Biochemist: The target is the DUF551 domain-containing protein from Barnesiella sp. WM24, possibly just one domain of it: MLTIAPNPQQPTQMGNEWIKVSECLPPMGARVLMCIKEPKMARQSIIIGKRIPHDTTDPNNPRWHWSQVVRDTDVTHWQRLPQLPNDNG

The starting minibinder is: DEKQILMVFKNVFKEKGINAYLIMTRKGGNVTINFYIKHKGKTKNLSDAATKILKQFKKIDKENDKEIVKFKDKLFDELEKIADEFLQ

Folding the sequences together gives this model.
Amino acid sequence: MLTIAPNPQQPTQMGNEWIKVSECLPPMGARVLMCIKEPKMARQSIIIGKRIPHDTTDPNNPRWHWSQVVRDTDVTHWQRLPQLPNDNG
Amino acid sequence: DEKQILMVFKNVFKEKGINAYLIMTRKGGNVTINFYIKHKGKTKNLSDAATKILKQFKKIDKENDKEIVKFKDKLFDELEKIADEFLQ
């Protein structure tokens, strides 16, 4: 079986795909794009945020929250931040 | 942003099947928040609670993770309790 693609032409292949939080979470503290689904509305919001630790002694409490003030369960997907514009100076 | 916290208010109640009505009125440079919830003919006015919560949200340091966690825990516990009591 030969490889199909002799030249990788997709430098943004992982950065352009939304990742379901149910399948994979971003690293703790990494700034990412958060996709937030509004219940009962056919729209979504995108906000920059991160997972932050939740310092709790109660084992029933979540060990982390999203850093934006939204319900954590409303965050459905995440994606790594796009590369910022480069101002070489 | 204020709009983010107001979206949270509406989403918590709407997910539980509670109708949520939010009206922002600008009068003389002042912004007034009217927020009430309705379910099966029952109505509860949450305008004062929403104003207090929004004031607290504006005061937190959004770059301080511990302040965010503490605010989120308090906010959602309070909203969930209000919703659960309203549905009883």
């Amino acid at each position: 079986m030969l490889t199909i693609a002799p030249n990788p032409q997709q430098p943004t292949q992982m950065g352009n795909e939304w990742i379901k939080v149910s399948e994979c979470l971003p690293p703790m503290g990494a700034r990412v794009l958060m996709c937030i689904k509004e219940p009962k509305m056919a729209r979504q919001s995108i906000i920059i945020g991160k997972r932050i630790p939740h310092d709790t002694t109660d084992p029933n409490n979540p060990r982390w929250h999203w850093s934006q003030v939204v319900r954590d369960t409303d965050v459905t997907h995440w994606q790594r931040l796009p590369q910022l514009p480069n101002d070489n100076g | 942003d204020e709009k983010q916290i107001l979206m949270v208010f509406k989403n918590v109640f709407k997910e539980k099947g509670i109708n949520a009505y939010l009206i922002m009125t600008r009068k003389g440079g002042n912004v007034t928040i009217n927020f009430y919830i309705k379910h099966k003919g029952k109505t509860k006015n949450l305008s004062d609670a929403a104003t207090k919560i929004l004031k607290q949200f504006k005061k937190i340091d959004k770059e301080n993770d511990k302040e965010i966690v503490k605010f989120k825990d308090k906010l959602f516990d309070e909203l969930e309790k209000i919703a659960d009591e309203f549905l009883q």

Structural biologist: All the structures and binding outcomes we discuss are computed; none is measured.

Biochemist: Take V69I/F76Y, in the binder's third helix. Its V69 rests against target I52, H54 and H65, and its F76 against target V70 and R71. What happens?

Structural biologist: The mutant is predicted to bind far worse than the parent, our best design so far. No reliable complex emerges, so I cannot trace the loss to either the added methyl or the added hydroxyl.

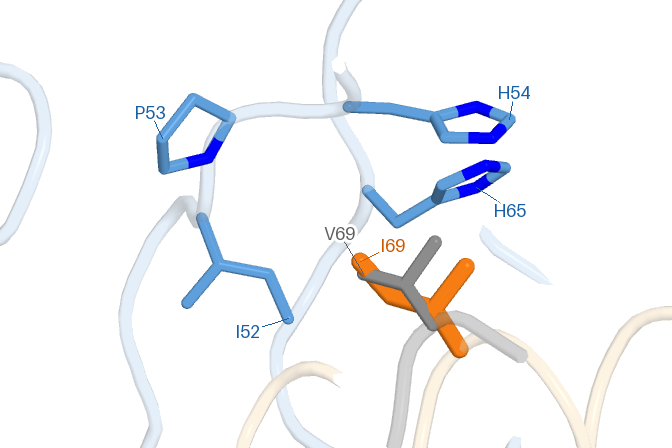
Binder V69I near target I52, H54 and H65, with the old side chain gray, the new one orange and target residues blue. The close-ups each come from a single predicted structure, whose polar contacts are dashed; the text goes by what most predictions agree on, which may be fewer bonds.

Biochemist: What about Q4K/F76Y? In the first helix, binder Q4 hydrogen-bonds to target Q68 and the backbone of target V69, and touches target V70.

Structural biologist: It scores far below the parent, with no trustworthy pose. Lysine cannot accept hydrogen bonds as glutamine can, which may matter, but its effect isn't separable from F76Y.

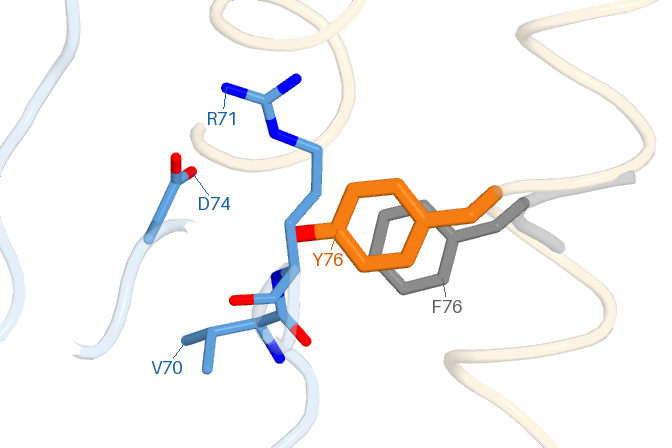
Binder F76Y, overlaid on the parent's pose, near target V70, R71 and D74.

Biochemist: And V8I/K72R? Binder V8 grazes target V69 and V70. Binder K72 contacts target H65 and V69, hydrogen-bonds to the target backbone at W66, Q68 and V70, and forms a salt bridge with target D72.

Structural biologist: The predicted effect is strongly negative, and placement is uncertain. Arginine's flat guanidinium may not fit where lysine's compact ammonium meets backbone carbonyls, though V8I could contribute.

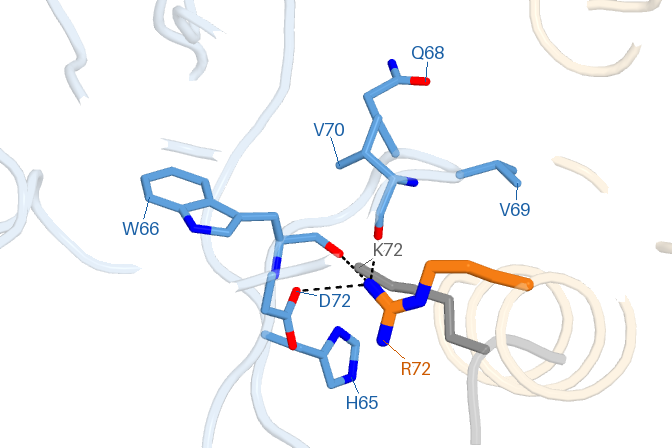
Binder K72R among target W66, Q68, V70 and D72.

Biochemist: How does I68F fare alone? That third-helix isoleucine lies against target I52 and S67.

Structural biologist: It ranks far worse. Without a dependable pose, I can only say that the ring isn't favored with the surrounding binder residues as they stand.

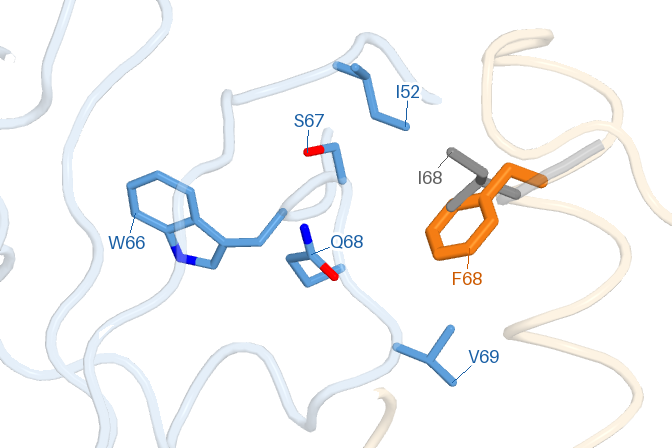
Binder I68F near target I52, S67, Q68 and V69.

Biochemist: N19P falls in the binder's first strand, where the asparagine has no consistent target contact. Does it matter?

Structural biologist: It is expected to reduce affinity greatly, and the binder finds no settled position. Contacts don't explain this; proline lacks a backbone NH and might disturb the fold.

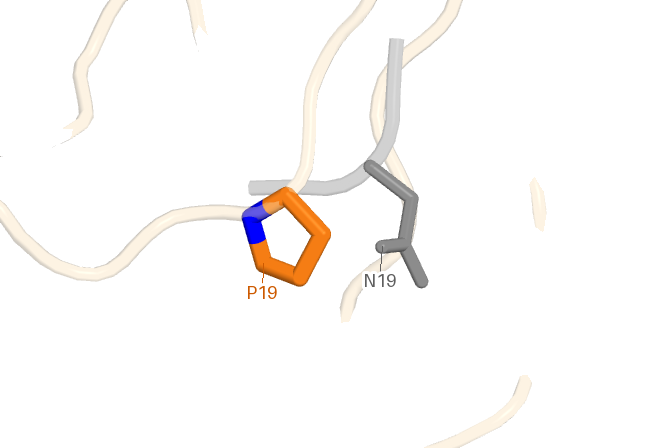
Binder N19P, overlaid on the parent's pose, with no target residue close enough to draw.

Biochemist: Consider D65T/D73E, in the third helix. Binder D65 forms a salt bridge with target K50 and touches target I52; binder D73 hydrogen-bonds to target H54 and H65.

Structural biologist: This scores below the parent. Binder T65 still touches target I52 but loses the salt bridge, and binder E73 bonds to target H54 but not H65. Lost polar contacts may contribute, though neither substitution is isolated.

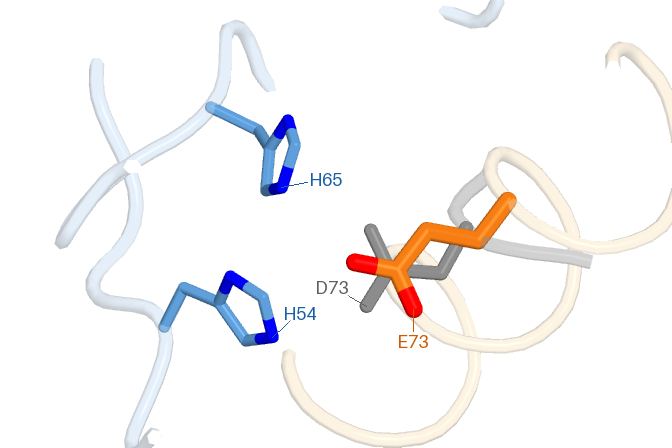
Binder D73E beside target H54 and H65.

Biochemist: What of I68F/V69I/F76Y/E80D? Binder I68 and V69 share target I52, binder F76 lies on target V70 and R71, and binder E80, along the same helix, makes no lasting contact.

Structural biologist: It is predicted to bind better and becomes the parent. Binder F68 covers target I52, S67, Q68 and V69, while binder I69 keeps the valine's partners. Binder Y76 adds hydrogen bonds to the target backbone at V69 and R71, and binder D80 forms a salt bridge with target R71. Three of these substitutions appeared in poorly ranked mutants, so they may depend on one another or on E80D.

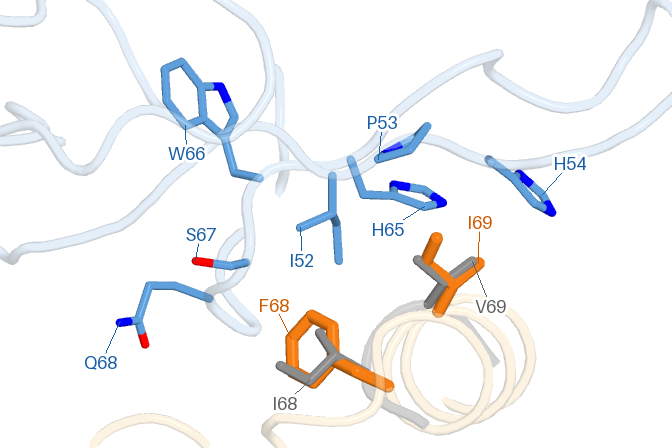
Binder V69I and I68F near target I52, H54, H65, S67 and Q68.

Biochemist: From that parent, how does Q4N/K14M/F71Y/Y76E do? Binder Q4 and F71 now only brush the target around its V69, the backbone of binder K14 bonds to target K40, and binder Y76 has the contacts you just described.

Structural biologist: It ranks far worse, with no credible complex. Glutamate cannot reproduce tyrosine's ring packing or hydroxyl donation, a plausible cost, but the other substitutions cloud the cause.

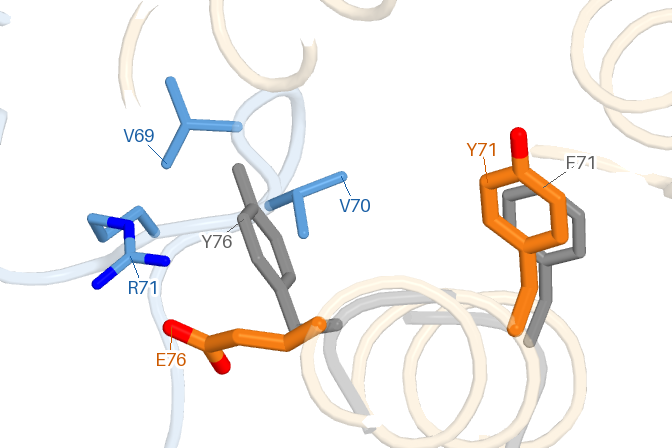
Binder Y76E and F71Y near target V69, V70 and R71.

Biochemist: And F57W? This phenylalanine, in the binder's second helix, leans on target V69.

Structural biologist: The predicted effect is positive, so the mutant becomes the parent. Tryptophan keeps that contact, and binder I5 now touches the same valine. A few contacts go, including the bond from binder Y76 to that valine's backbone. The larger ring probably encloses the nonpolar side chain more fully.

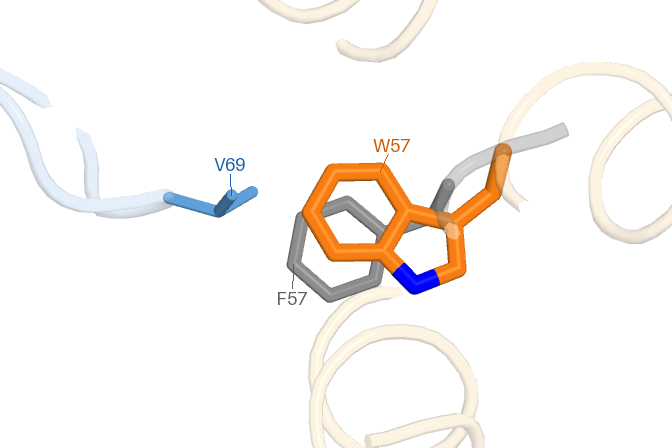
Binder F57W beside target V69.

Biochemist: What about V12T/E15A/F68L/I69N? In the first helix, binder V12 skims target R71, and binder E15 pairs with that arginine while lying near target D74. Binder F68 and I69 cover the patch around target I52.

Structural biologist: It is expected to reduce affinity sharply, and no pose is convincing. A smaller side chain and a polar one could weaken packing on that patch, though I cannot apportion the loss.

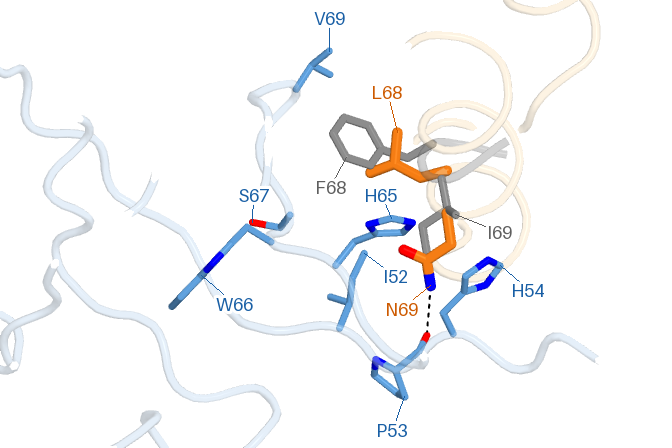
Binder I69N and F68L near target I52, H54, H65 and S67.

Biochemist: Then V8Q/N11S/I69V/L75K? Binder V8 contacts target V69, and binder L75 grazes it. Binder N11 hydrogen-bonds to target E38 and touches target M41, while binder I69 meets target I52, H54 and H65.

Structural biologist: That scores far below the parent, without a reliable arrangement. Putting glutamine and lysine beside the target's hydrophobic V69 may be costly, although nothing here isolates them.

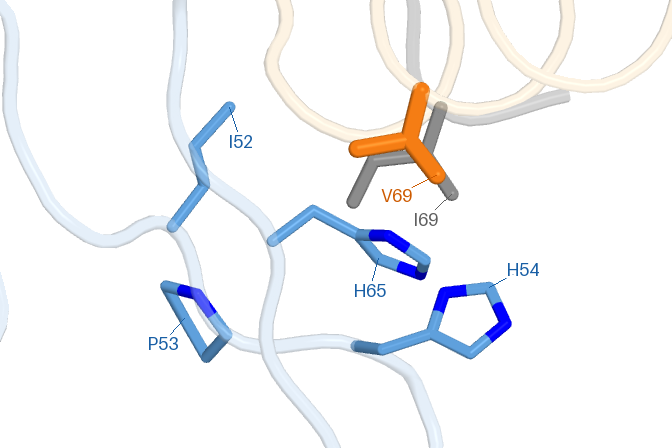
Binder I69V near target I52, H54 and H65.

Biochemist: How about Q4F? In this parent, binder Q4 makes only glancing contact with target Q68 and V69.

Structural biologist: It is predicted to bind far worse. The ring does pack against target V69, and binder D73 gains a bond to target H54, so the contacts don't explain the drop. Perhaps this spot needs a side chain capable of hydrogen bonding.

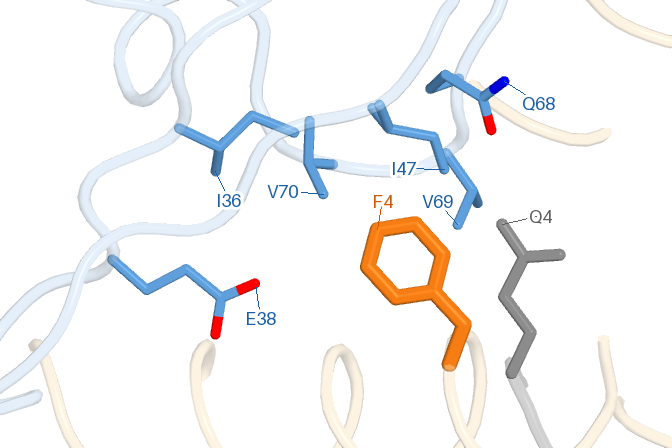
Binder Q4F near target Q68, V69 and V70.

Biochemist: What does I18L/Q88N do? Both residues sit in binder loops, with no persistent target contact.

Structural biologist: It ranks about the same, and the parent stays. Neither new residue engages the target, as might be expected of conservative substitutions outside the interface.

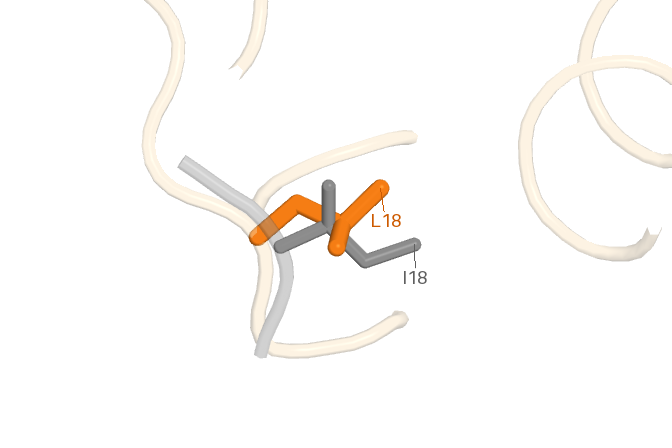
Binder I18L, with no target residue near enough to show.

Biochemist: And Q4Y/I69V? Again, binder Q4 brushes target Q68 and V69, and binder I69 sits against target I52, H54 and H65.

Structural biologist: The predicted effect is roughly neutral, so we keep the parent. Binder V69 retains the isoleucine's partners. Binder Y4 packs on target V69 and hydrogen-bonds to its backbone and to target Q68. The hydroxyl may supply what phenylalanine lacks, though I69V complicates the comparison.

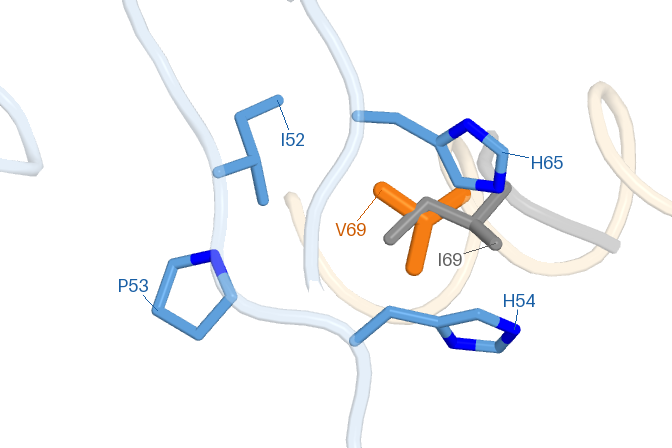
Binder I69V beside target I52, P53, H54 and H65.

Biochemist: What happens with N11Y? That first-helix asparagine bonds to target E38 and touches target M41.

Structural biologist: The mutant ranks far worse and cannot be placed with confidence. The long, rigid tyrosine probably cannot reproduce the small amide's fit against this target loop.

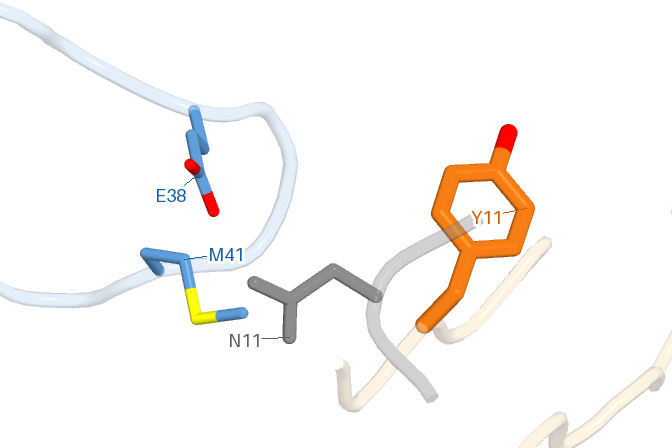
Binder N11Y, overlaid on the parent's pose, near target E38 and M41.

Biochemist: Take E15Q/D73T. Binder E15 has its salt bridge with target R71 but sits near the like-charged target D74. Binder D73 hydrogen-bonds to target H65.

Structural biologist: This is expected to enhance affinity and becomes the parent. Binder Q15 gives up the salt bridge, instead bonding to target E38 and touching target M41. Binder T73 hardly reaches target H65, and binder Y76 regains its bond to the backbone of target V69. A neutral amide may relieve repulsion from the target's acidic residues, but the credit belongs to the pair.

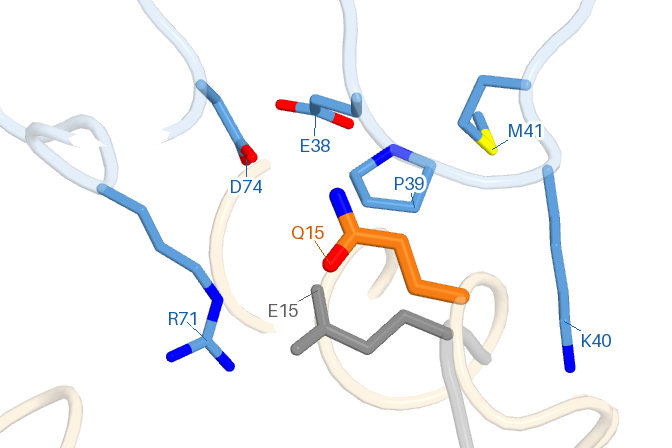
Binder E15Q near target E38, M41, R71 and D74.

Biochemist: How does F68Y/I69S fare? Binder F68 spans target I52, S67, Q68 and V69, next to binder I69 on target I52, H54 and H65.

Structural biologist: It scores far below the parent, leaving the pose unresolved. Both substitutions add polarity, and serine also removes bulk, so together they may spoil the hydrophobic packing around target I52.

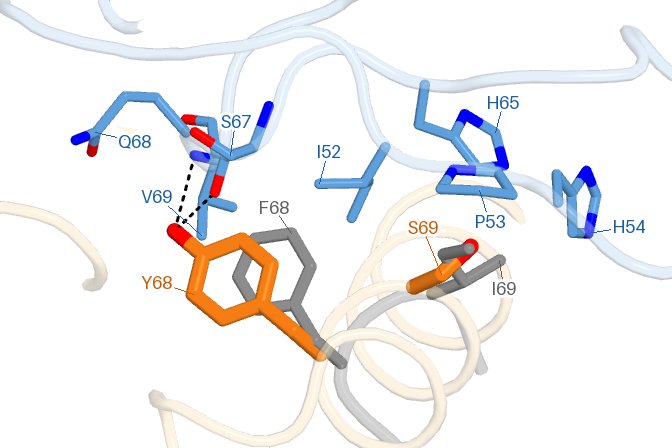
Binder F68Y and I69S near target I52, H54, H65 and S67.

Biochemist: And Y76W? The binder's tyrosine lies along target V69, V70 and R71, bonding to the backbone of the first and last.

Structural biologist: It is predicted to bind worse. Tryptophan still packs on target V70 and R71 and bonds to the backbone of target V69, but the bond to target R71 disappears, as does that between binder Q15 and target E38. An indole NH only donates, whereas a hydroxyl can also accept, which may explain tyrosine's advantage.

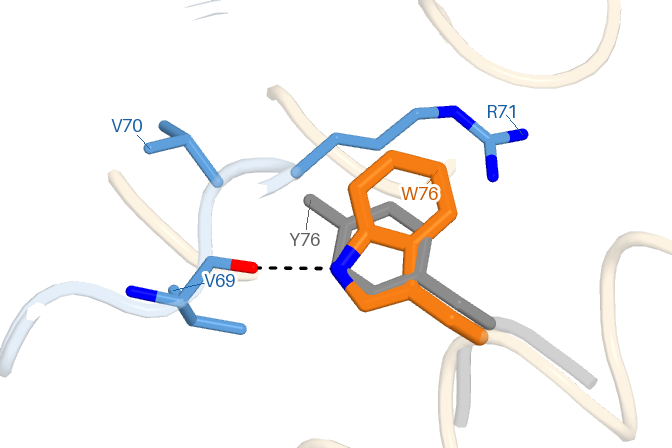
Binder Y76W beside target V69, V70 and R71.

Biochemist: What about Q4E/I69V/Y76F/D80E? Binder Q4 now bonds to target Q68, binder I69 rests on the target I52 patch, and binder Y76 and D80 both engage target R71.

Structural biologist: The predicted effect is strongly negative, with no dependable complex. Phenylalanine cannot make the hydroxyl's backbone bonds, and the longer acid may misalign the salt bridge, but the other substitutions could matter too.

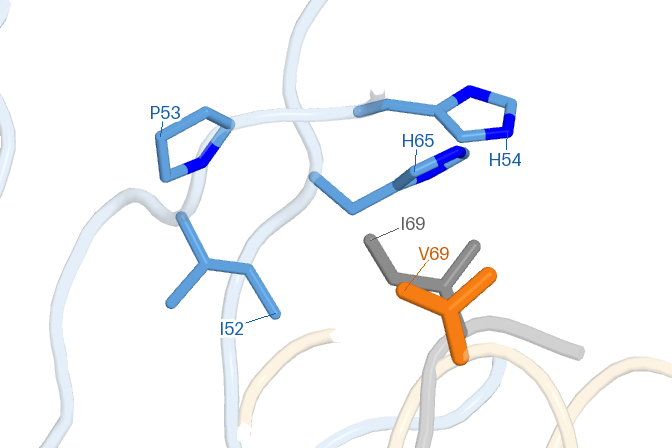
Binder I69V next to target I52, H54 and H65.

Biochemist: Which design is best overall?

Structural biologist: The one carrying E15Q/F57W/I68F/V69I/D73T/F76Y/E80D. It ranks far better than the start and has a confidently predicted interface: DEKQILMVFKNVFKQKGINAYLIMTRKGGNVTINFYIKHKGKTKNLSDAATKILKQWKKIDKENDKEFIKFKTKLYDELDKIADEFLQ

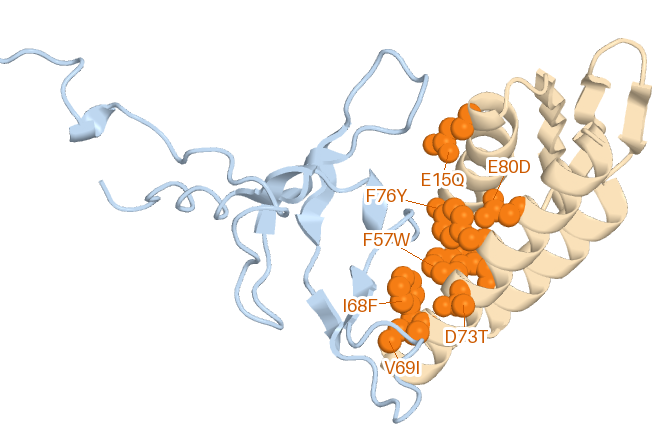
The whole final complex, with the target pale blue, the binder pale orange and side chains that differ from the start as orange spheres.

Biochemist: So what does this target want from a binder?

Structural biologist: The predictions favor a hydrophobic enclosure for target V69, formed by binder I5, V8, W57, F68 and Y76. Beside it, they favor nonpolar packing on target I52, from phenylalanine at binder position 68 and isoleucine or valine at 69.

They also favor well-placed polar groups. Binder K72 bonds to the target backbone and pairs with target D72, the hydroxyl of binder Y76 reaches the backbone too, and binder D80 pairs with target R71. Neutral amides at binder positions 11 and 15 suit target E38, while position 4 seems to need a hydrogen-bonding partner for target Q68.

They argue against binder F4, Y11, P19 and W76, each introduced alone. Less directly, they disfavor arginine at binder position 72 and polar replacements at 8, 68 or 69. Context matters as well: I68F ranks poorly alone yet belongs to the best design, so third-helix substitutions are best judged together.